# Fitting a minibinder to the loops of HypA

A site built largely from loops poses a mixed chemical problem. Its exposed backbone groups need hydrogen-bond partners if water is displaced, while its nonpolar side chains need covering without stranding the charges beside them. This was such a site, on the hydrogenase maturation factor HypA from Candidatus Venteria ishoeyi.

Target sequence: MHELAICQALIQQLETISRAHQQATIAVVHLQMGPLSGVVPALLADAFPIASAGTSAQDALLKITEGPLRVRCSTCGAETDARINKLICGACGDWHTTLISGDELLLERVELDVDDS

Starting 93-residue minibinder: QPPFEGFSALEKVGDLRVQLLGWRNQEGKFRFVVVIVDEDDEDDYEENYSTLSFPSLEDLKNAIKRWFRRNFDAEINIDDYGEVDMELRPKSQ

The two are predicted to dock like this:
């Protein structure tokens, strides 16, 4: 499952963070998902408890927010926000655009449980 | 940055606007999306994107050609510099 493999990679990052903070428990995981990531948020959320079992992130809350969709115009050079149904330059309206962000899954930030040592 | 910046193409088929975008992701793999929009109601759209990343531009080009041939009567050519020449007609029969 694509989403399970993504969660396994995320858990490796979270365990590294936990180890760097004295084995701290991961309380909240904030992900930013681009509209063109190809990842289904509900399936990712279903996979996360499976991948996190027995780790410092076992009971962590997973929060997913939408990341920006941005394009660069080949005609005028502007970098602007776009909509998935209108992948055009926000400055000049030209459709000769390329993607600069919108396909990523980014670990935005991690909240640690600091009450235990 | 890689020398490949990505590409776009846009074509009208009846009342539909068909936009293709191809790009190289942060892992260096290639992806595409095709967005089909009803020109009379832009909130009525669908997106079709690859479920897989492709390791080469040639694999990406072949995947795009297969997608368009499946969905349209299509002539499509994509060069190594990202220039796209696309002619689309509705599928007949």

All structures and binding effects here are model predictions, not experimental findings. Every edit was made to the binder, and each variant was built from and compared with the incumbent, the best design up to that point.

## The central strands and the target's N85 loop

As a result of R17→K/L21→A, predicted affinity was lost. In the starting design, binder R17 hydrogen-bonded to the backbone of target N85, and binder L21 packed against target L87 and L99. The variant could not be placed reliably on the target. Lysine has fewer hydrogen-bond donors and alanine covers less surface, but the two effects could not be separated.

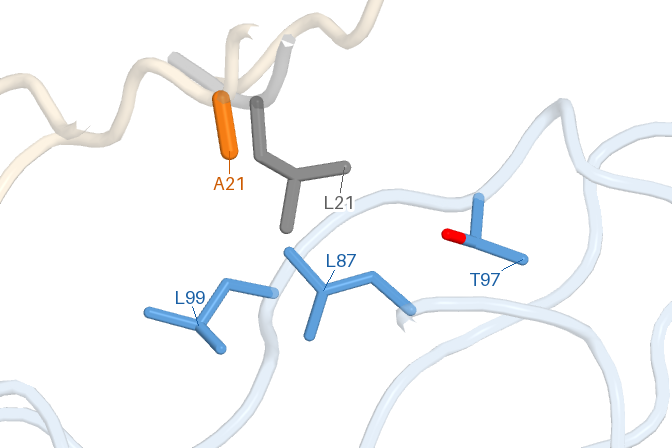
L21→A beside target L87, T97 and L99, with the old side chain gray, the new one orange and target residues blue. Dashes in these pictures mark polar contacts in a single prediction; the discussion ignores those that don't recur across predictions.

For the E42→P/Y45→L variant, predicted affinity fell. Proline kept the backbone hydrogen bond from binder position 42 to target N85 but gave up the salt bridge to target K86. Leucine at 45 still touched target N85 but, unlike tyrosine, missed I84. Either loss could have mattered, and a new contact between binder V35 and target N85 did not compensate.

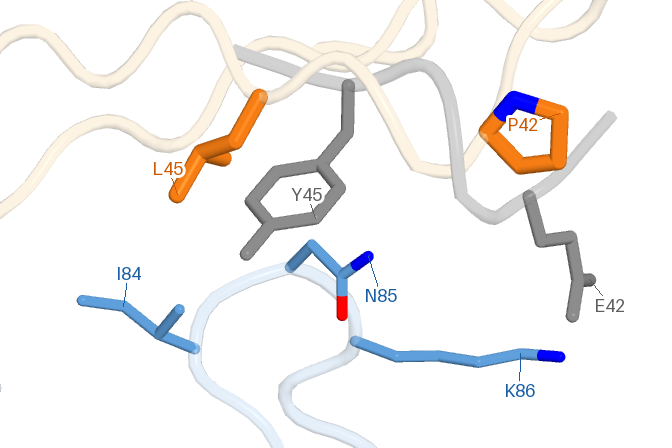
E42→P/Y45→L with target I84, N85 and K86.

L21→M was predicted to preserve affinity. Methionine retained the contacts with target L87 and L99 and also reached T97, while binder V35 met target N85. A flexible nonpolar chain apparently served as well as leucine, but with no advantage, the starting design remained the incumbent.

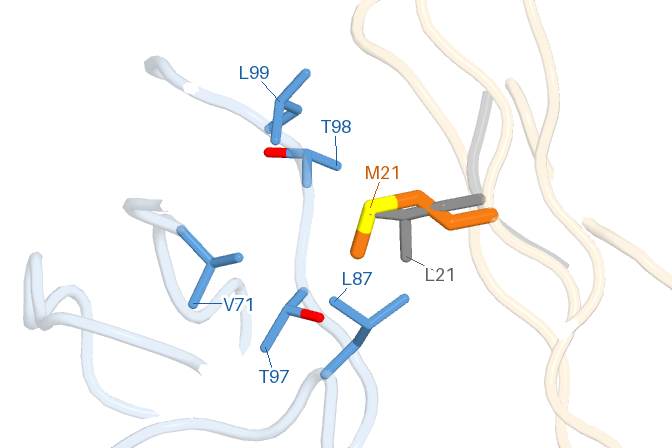
L21→M among target L87, T97 and L99.

With R17→T, the complex was expected to form about as readily. The short threonine lost arginine's hydrogen bond to the backbone of target N85 and found no lasting partner, though binder V35 again touched that residue. The bond therefore seemed dispensable. The edit was not kept.

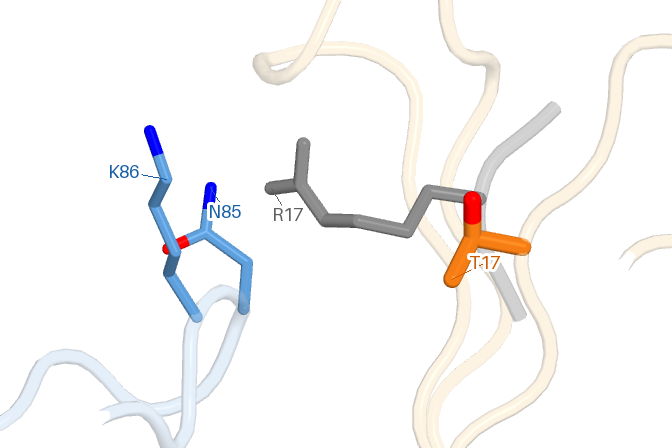
R17→T near target N85 and K86.

## The target's N-terminal helix and W95 patch

As a result of T51→R, predicted affinity was gained. Threonine in this binder loop had no persistent contact with the target, whereas arginine formed a salt bridge with target E3. Its length and positive charge probably brought an unused carboxylate within reach. This variant became the incumbent.

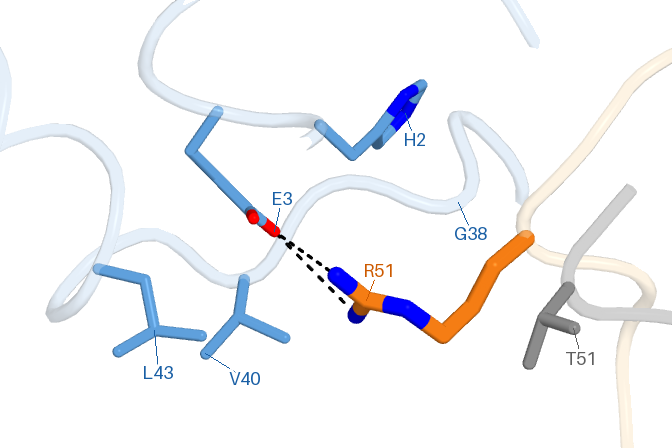
T51→R with target H2, E3 and G38.

For the R51→Y variant, computed affinity dropped. Tyrosine lay against target H2, but the salt bridge to target E3 was gone. An aromatic contact appeared to be a poor exchange for the charge pair, so arginine stayed.

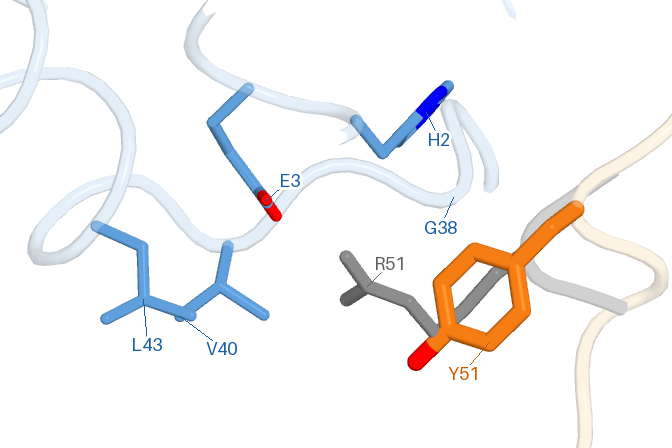
R51→Y with target H2, E3 and V40.

Q19→F was predicted to leave affinity about the same. Glutamine had both touched target L87 and hydrogen-bonded to its backbone. Phenylalanine kept the packing and extended it to target W95, but that hydrogen bond disappeared, as did the one from binder R17 to target N85. Added nonpolar contact may have balanced the polar losses, and the incumbent stood.

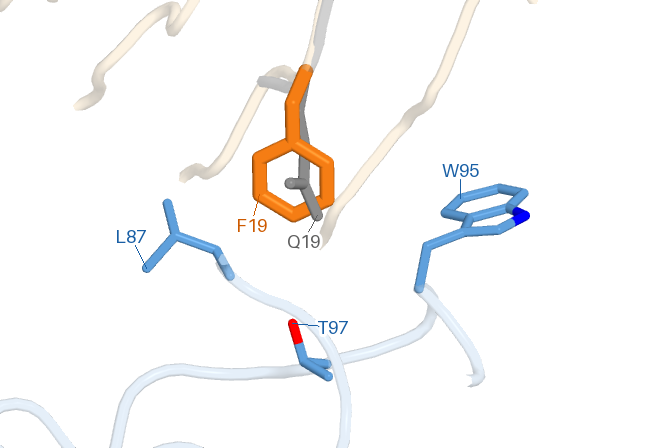
Q19→F with target L87, W95 and T97.

With L10→E/R51→I, the complex was expected to form far less readily. No dependable binding arrangement emerged. Binder L10 had rested on target W95, and binder R51 had paired with target E3. The edits put a charge at a nonpolar contact and removed one from a salt bridge, so both were plausible causes.

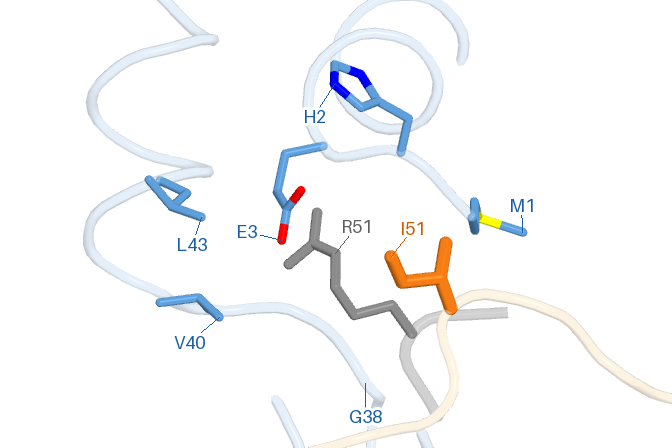
R51→I near target H2, E3 and V40.

## The first and fourth strands and nearby loops

As a result of E5→R/Y49→F, predicted affinity was neither gained nor lost. Binder position 5 only grazed target T98 with either charge. Phenylalanine at 49 kept tyrosine's contact with target G38 and added L36, suggesting that the hydroxyl was not needed. Neither edit was carried forward.

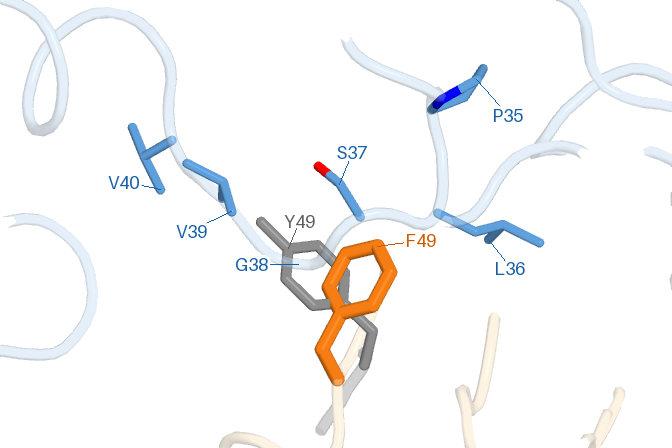
Y49→F beside target L36, S37 and G38.

For the S8→L/D43→T variant, modelled affinity stayed level. Serine's hydrogen bonds to the backbone of target W95 and T97 gave way to leucine packing on target L87 and W95. Binder Q19 left target L87 to bond with the I84 backbone, and binder R17 settled against target W95. Position 43 of the binder remained at the fringe of target N85. The contacts seemed to have been reshuffled without net benefit, and the incumbent was unchanged.

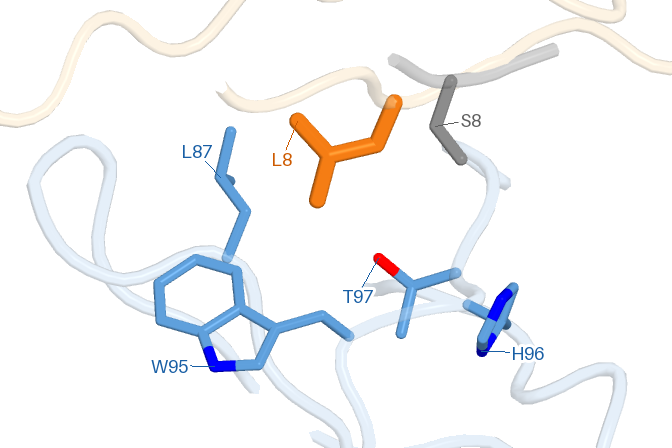
S8→L with target L87, W95 and T97.

Y49→P/L52→Y was predicted to enhance affinity. Proline touched target L36 as well as G38, and tyrosine at 52 reached target H2, where leucine had made no regular contact. Binder S8 lost its bond to the target W95 backbone, and binder V35 lost contact with target I84. Since phenylalanine at 49 had touched the same residues as proline without a gain, the new tyrosine was a tempting explanation, but proline could also have helped by stiffening the backbone. Both edits entered the incumbent.

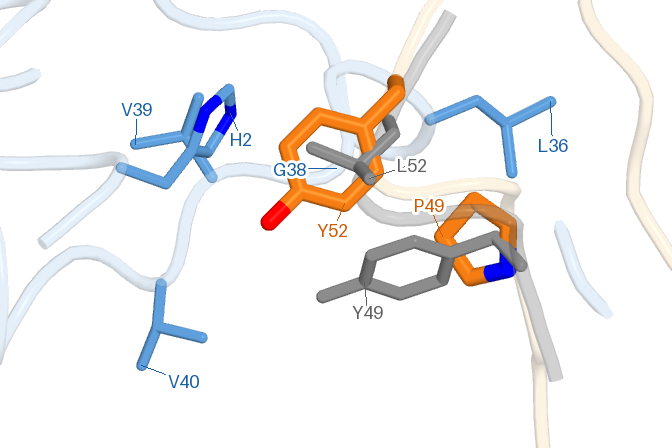
Y49→P/L52→Y with target H2, L36 and G38.

With A9→G, the complex was expected to form as readily as before. Both residues merely brushed target W95, so the methyl group probably contributed little. Alanine was retained.

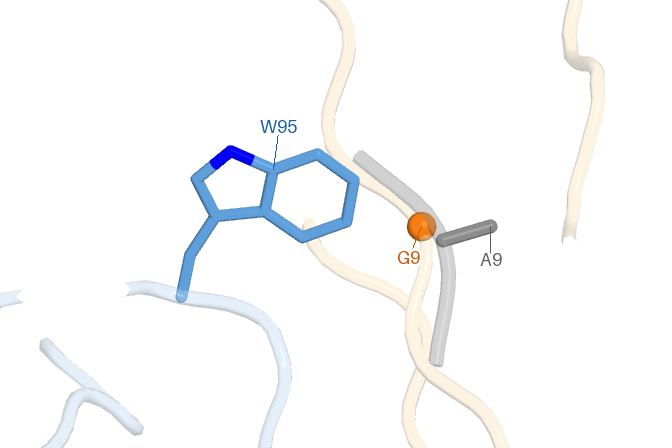
A9→G next to target W95.

As a result of E42→L/R51→Y, computed affinity was lost. Leucine kept the backbone bond to target N85 but could not pair with K86. In this incumbent, binder R51 bridged to target E3 and also touched and backbone-bonded to H2, whereas tyrosine only skimmed target H2 and G38. Binder P49 and Y52 lost their contacts with target G38 and H2, respectively, although binder V35 regained target I84. The result agreed with the earlier test of R51→Y alone, leaving the cost of E42→L uncertain.

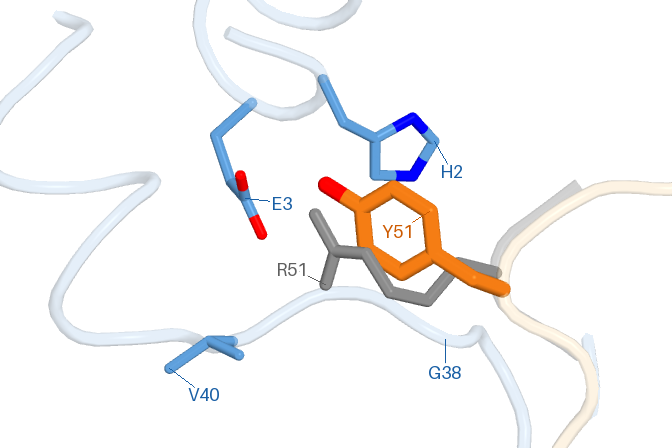
R51→Y near target H2, E3 and G38.

## Across the sheet, from target I84 to D103

For the E47→N/L60→F variant, predicted affinity rose. Asparagine kept glutamate's packing against target I84 and added a hydrogen bond to its backbone. An amide can donate to a carbonyl where a carboxylate cannot, which may explain the gain. Binder position 60, in a helix, stayed clear of the target, though an indirect effect through the fold remained possible. Binder V35 gained contacts with target N85 and L87, while binder R17 came close to the like charge of target K86. Both edits were carried forward.

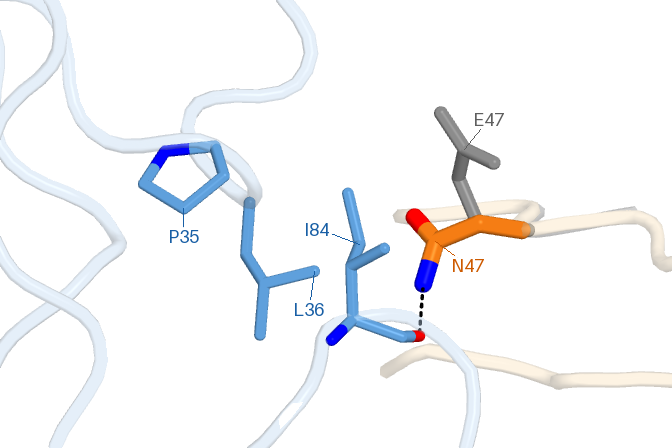
E47→N with target P35, L36 and I84.

L21→Y/N25→H was predicted to reduce affinity sharply. Tyrosine extended leucine's contact with target L87 to T97, T98 and L99, hydrogen-bonding to their backbone and to the T97 side chain. Histidine packed against and bonded to target D103, which asparagine had scarcely reached, and binder S8 recovered its bond to target W95. Binder Q19 and V35 stopped packing on target L87, and binder R17 moved away from target K86. These contacts did not readily explain so large a fall.

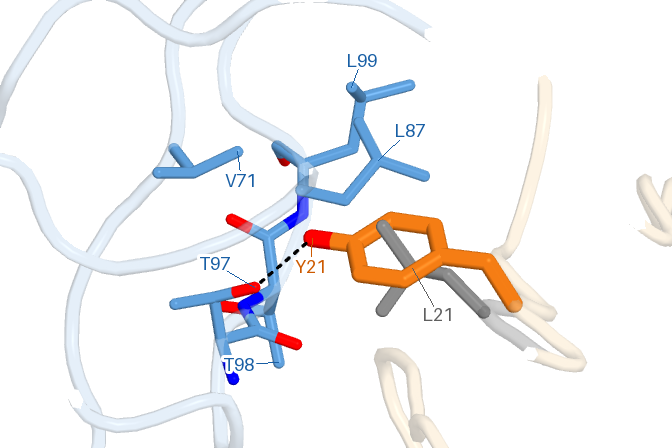
L21→Y with target L87, T97, T98 and L99.

With A9→P/Y45→N, the complex was expected to form much less readily. The variant had no reliable docked position. Binder A9 had hardly touched target W95, but proline lacks a backbone NH and may have disrupted the first strand. Asparagine removed the ring that had covered target I84 and N85. Neither edit was tested alone.

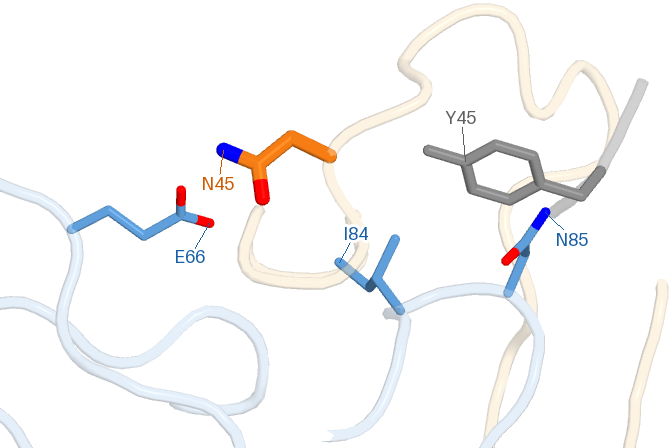
Y45→N near target I84 and N85, with the variant overlaid on the earlier design's pose.

As a result of N25→Y, a large amount of predicted affinity was lost. Asparagine had made only glancing contact with target D103, yet this single edit left the binder without a credible placement. A ring may have been too bulky at this edge or may have disturbed the binder's strand. That would also fit the poor result of the variant containing N25→H.

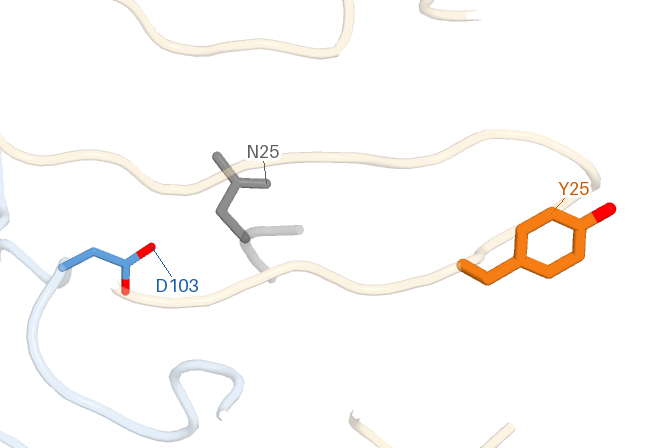
N25→Y near target D103, with the variant overlaid on the earlier design's pose.

For the S8→A/L10→E variant, modelled affinity fell. Alanine packed on target W95 and H96, which serine now touched only lightly. Glutamate still lay against target W95, but placed a charge where leucine had offered a nonpolar surface. Binder R17 and V37 also lost their contacts with target N85. Both variants containing L10→E had fared poorly, which made it suspect without isolating it.

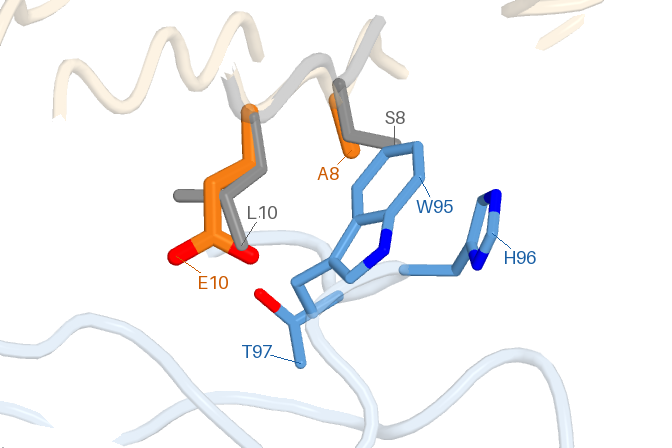
S8→A/L10→E with target W95, H96 and T97.

R17→W/N47→M was predicted to reduce affinity. Tryptophan lost arginine's bond to target N85 and its contact with K86, removing the like-charge pairing but gaining no stable partner. Methionine spread over target P35, L36 and I84 but gave up the hydrogen bond to the I84 backbone. Since R17→T had been tolerated earlier, that bond was a plausible source of the loss, although tryptophan's bulk could also have contributed.

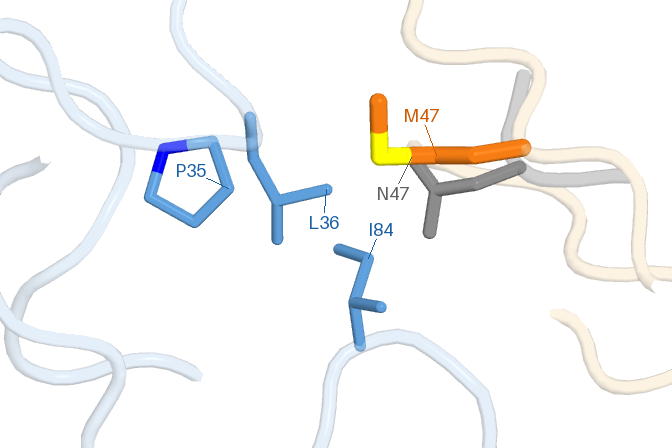
N47→M with target P35, L36 and I84.

## The whole interface

The best design carried E47→N/Y49→P/T51→R/L52→Y/L60→F. Its predicted binding was far better than that of the starting design, and its interface was modelled with confidence.

Final sequence: QPPFEGFSALEKVGDLRVQLLGWRNQEGKFRFVVVIVDEDDEDDYENNPSRYSFPSLEDFKNAIKRWFRRNFDAEINIDDYGEVDMELRPKSQ

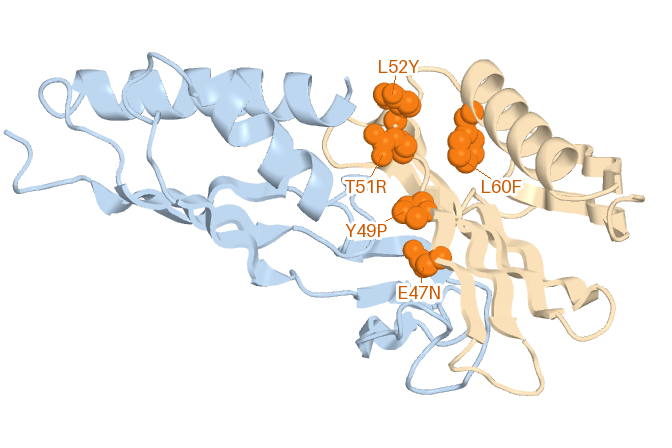
The final complex, with the target pale blue, the binder pale orange and side chains that differ from the start as orange spheres.

The predictions most clearly favored a long, positive side chain at binder position 51, facing target E3. With less certainty, because the edits came in pairs, they favored an aromatic at 52 against target H2, proline at 49 over target L36 and G38, and a small hydrogen-bond donor at 47 for the target I84 backbone. F60 came along with no demonstrated role.

The favored design also kept nonpolar cover from binder L10 on target W95, binder L21 on target L87 (methionine did as well), and binder Y45 on target I84 and N85. Binder E42 supplied a negative charge for target R83 and K86. Binder W23, R31 and V33 engaged the target's L36 loop, with W23 also reaching target L99 and D103, but were never edited. Binder positions 17 and 19 each tolerated a substitution without gain.

The predictions argued against replacing binder R51 or putting a bulky ring at 25. On the evidence of paired edits, they also discouraged a charge at 10, proline at 9, alanine or tyrosine at 21, loss of the acid at 42 and a smaller side chain at 45. Extra contacts alone did not reliably improve predicted binding.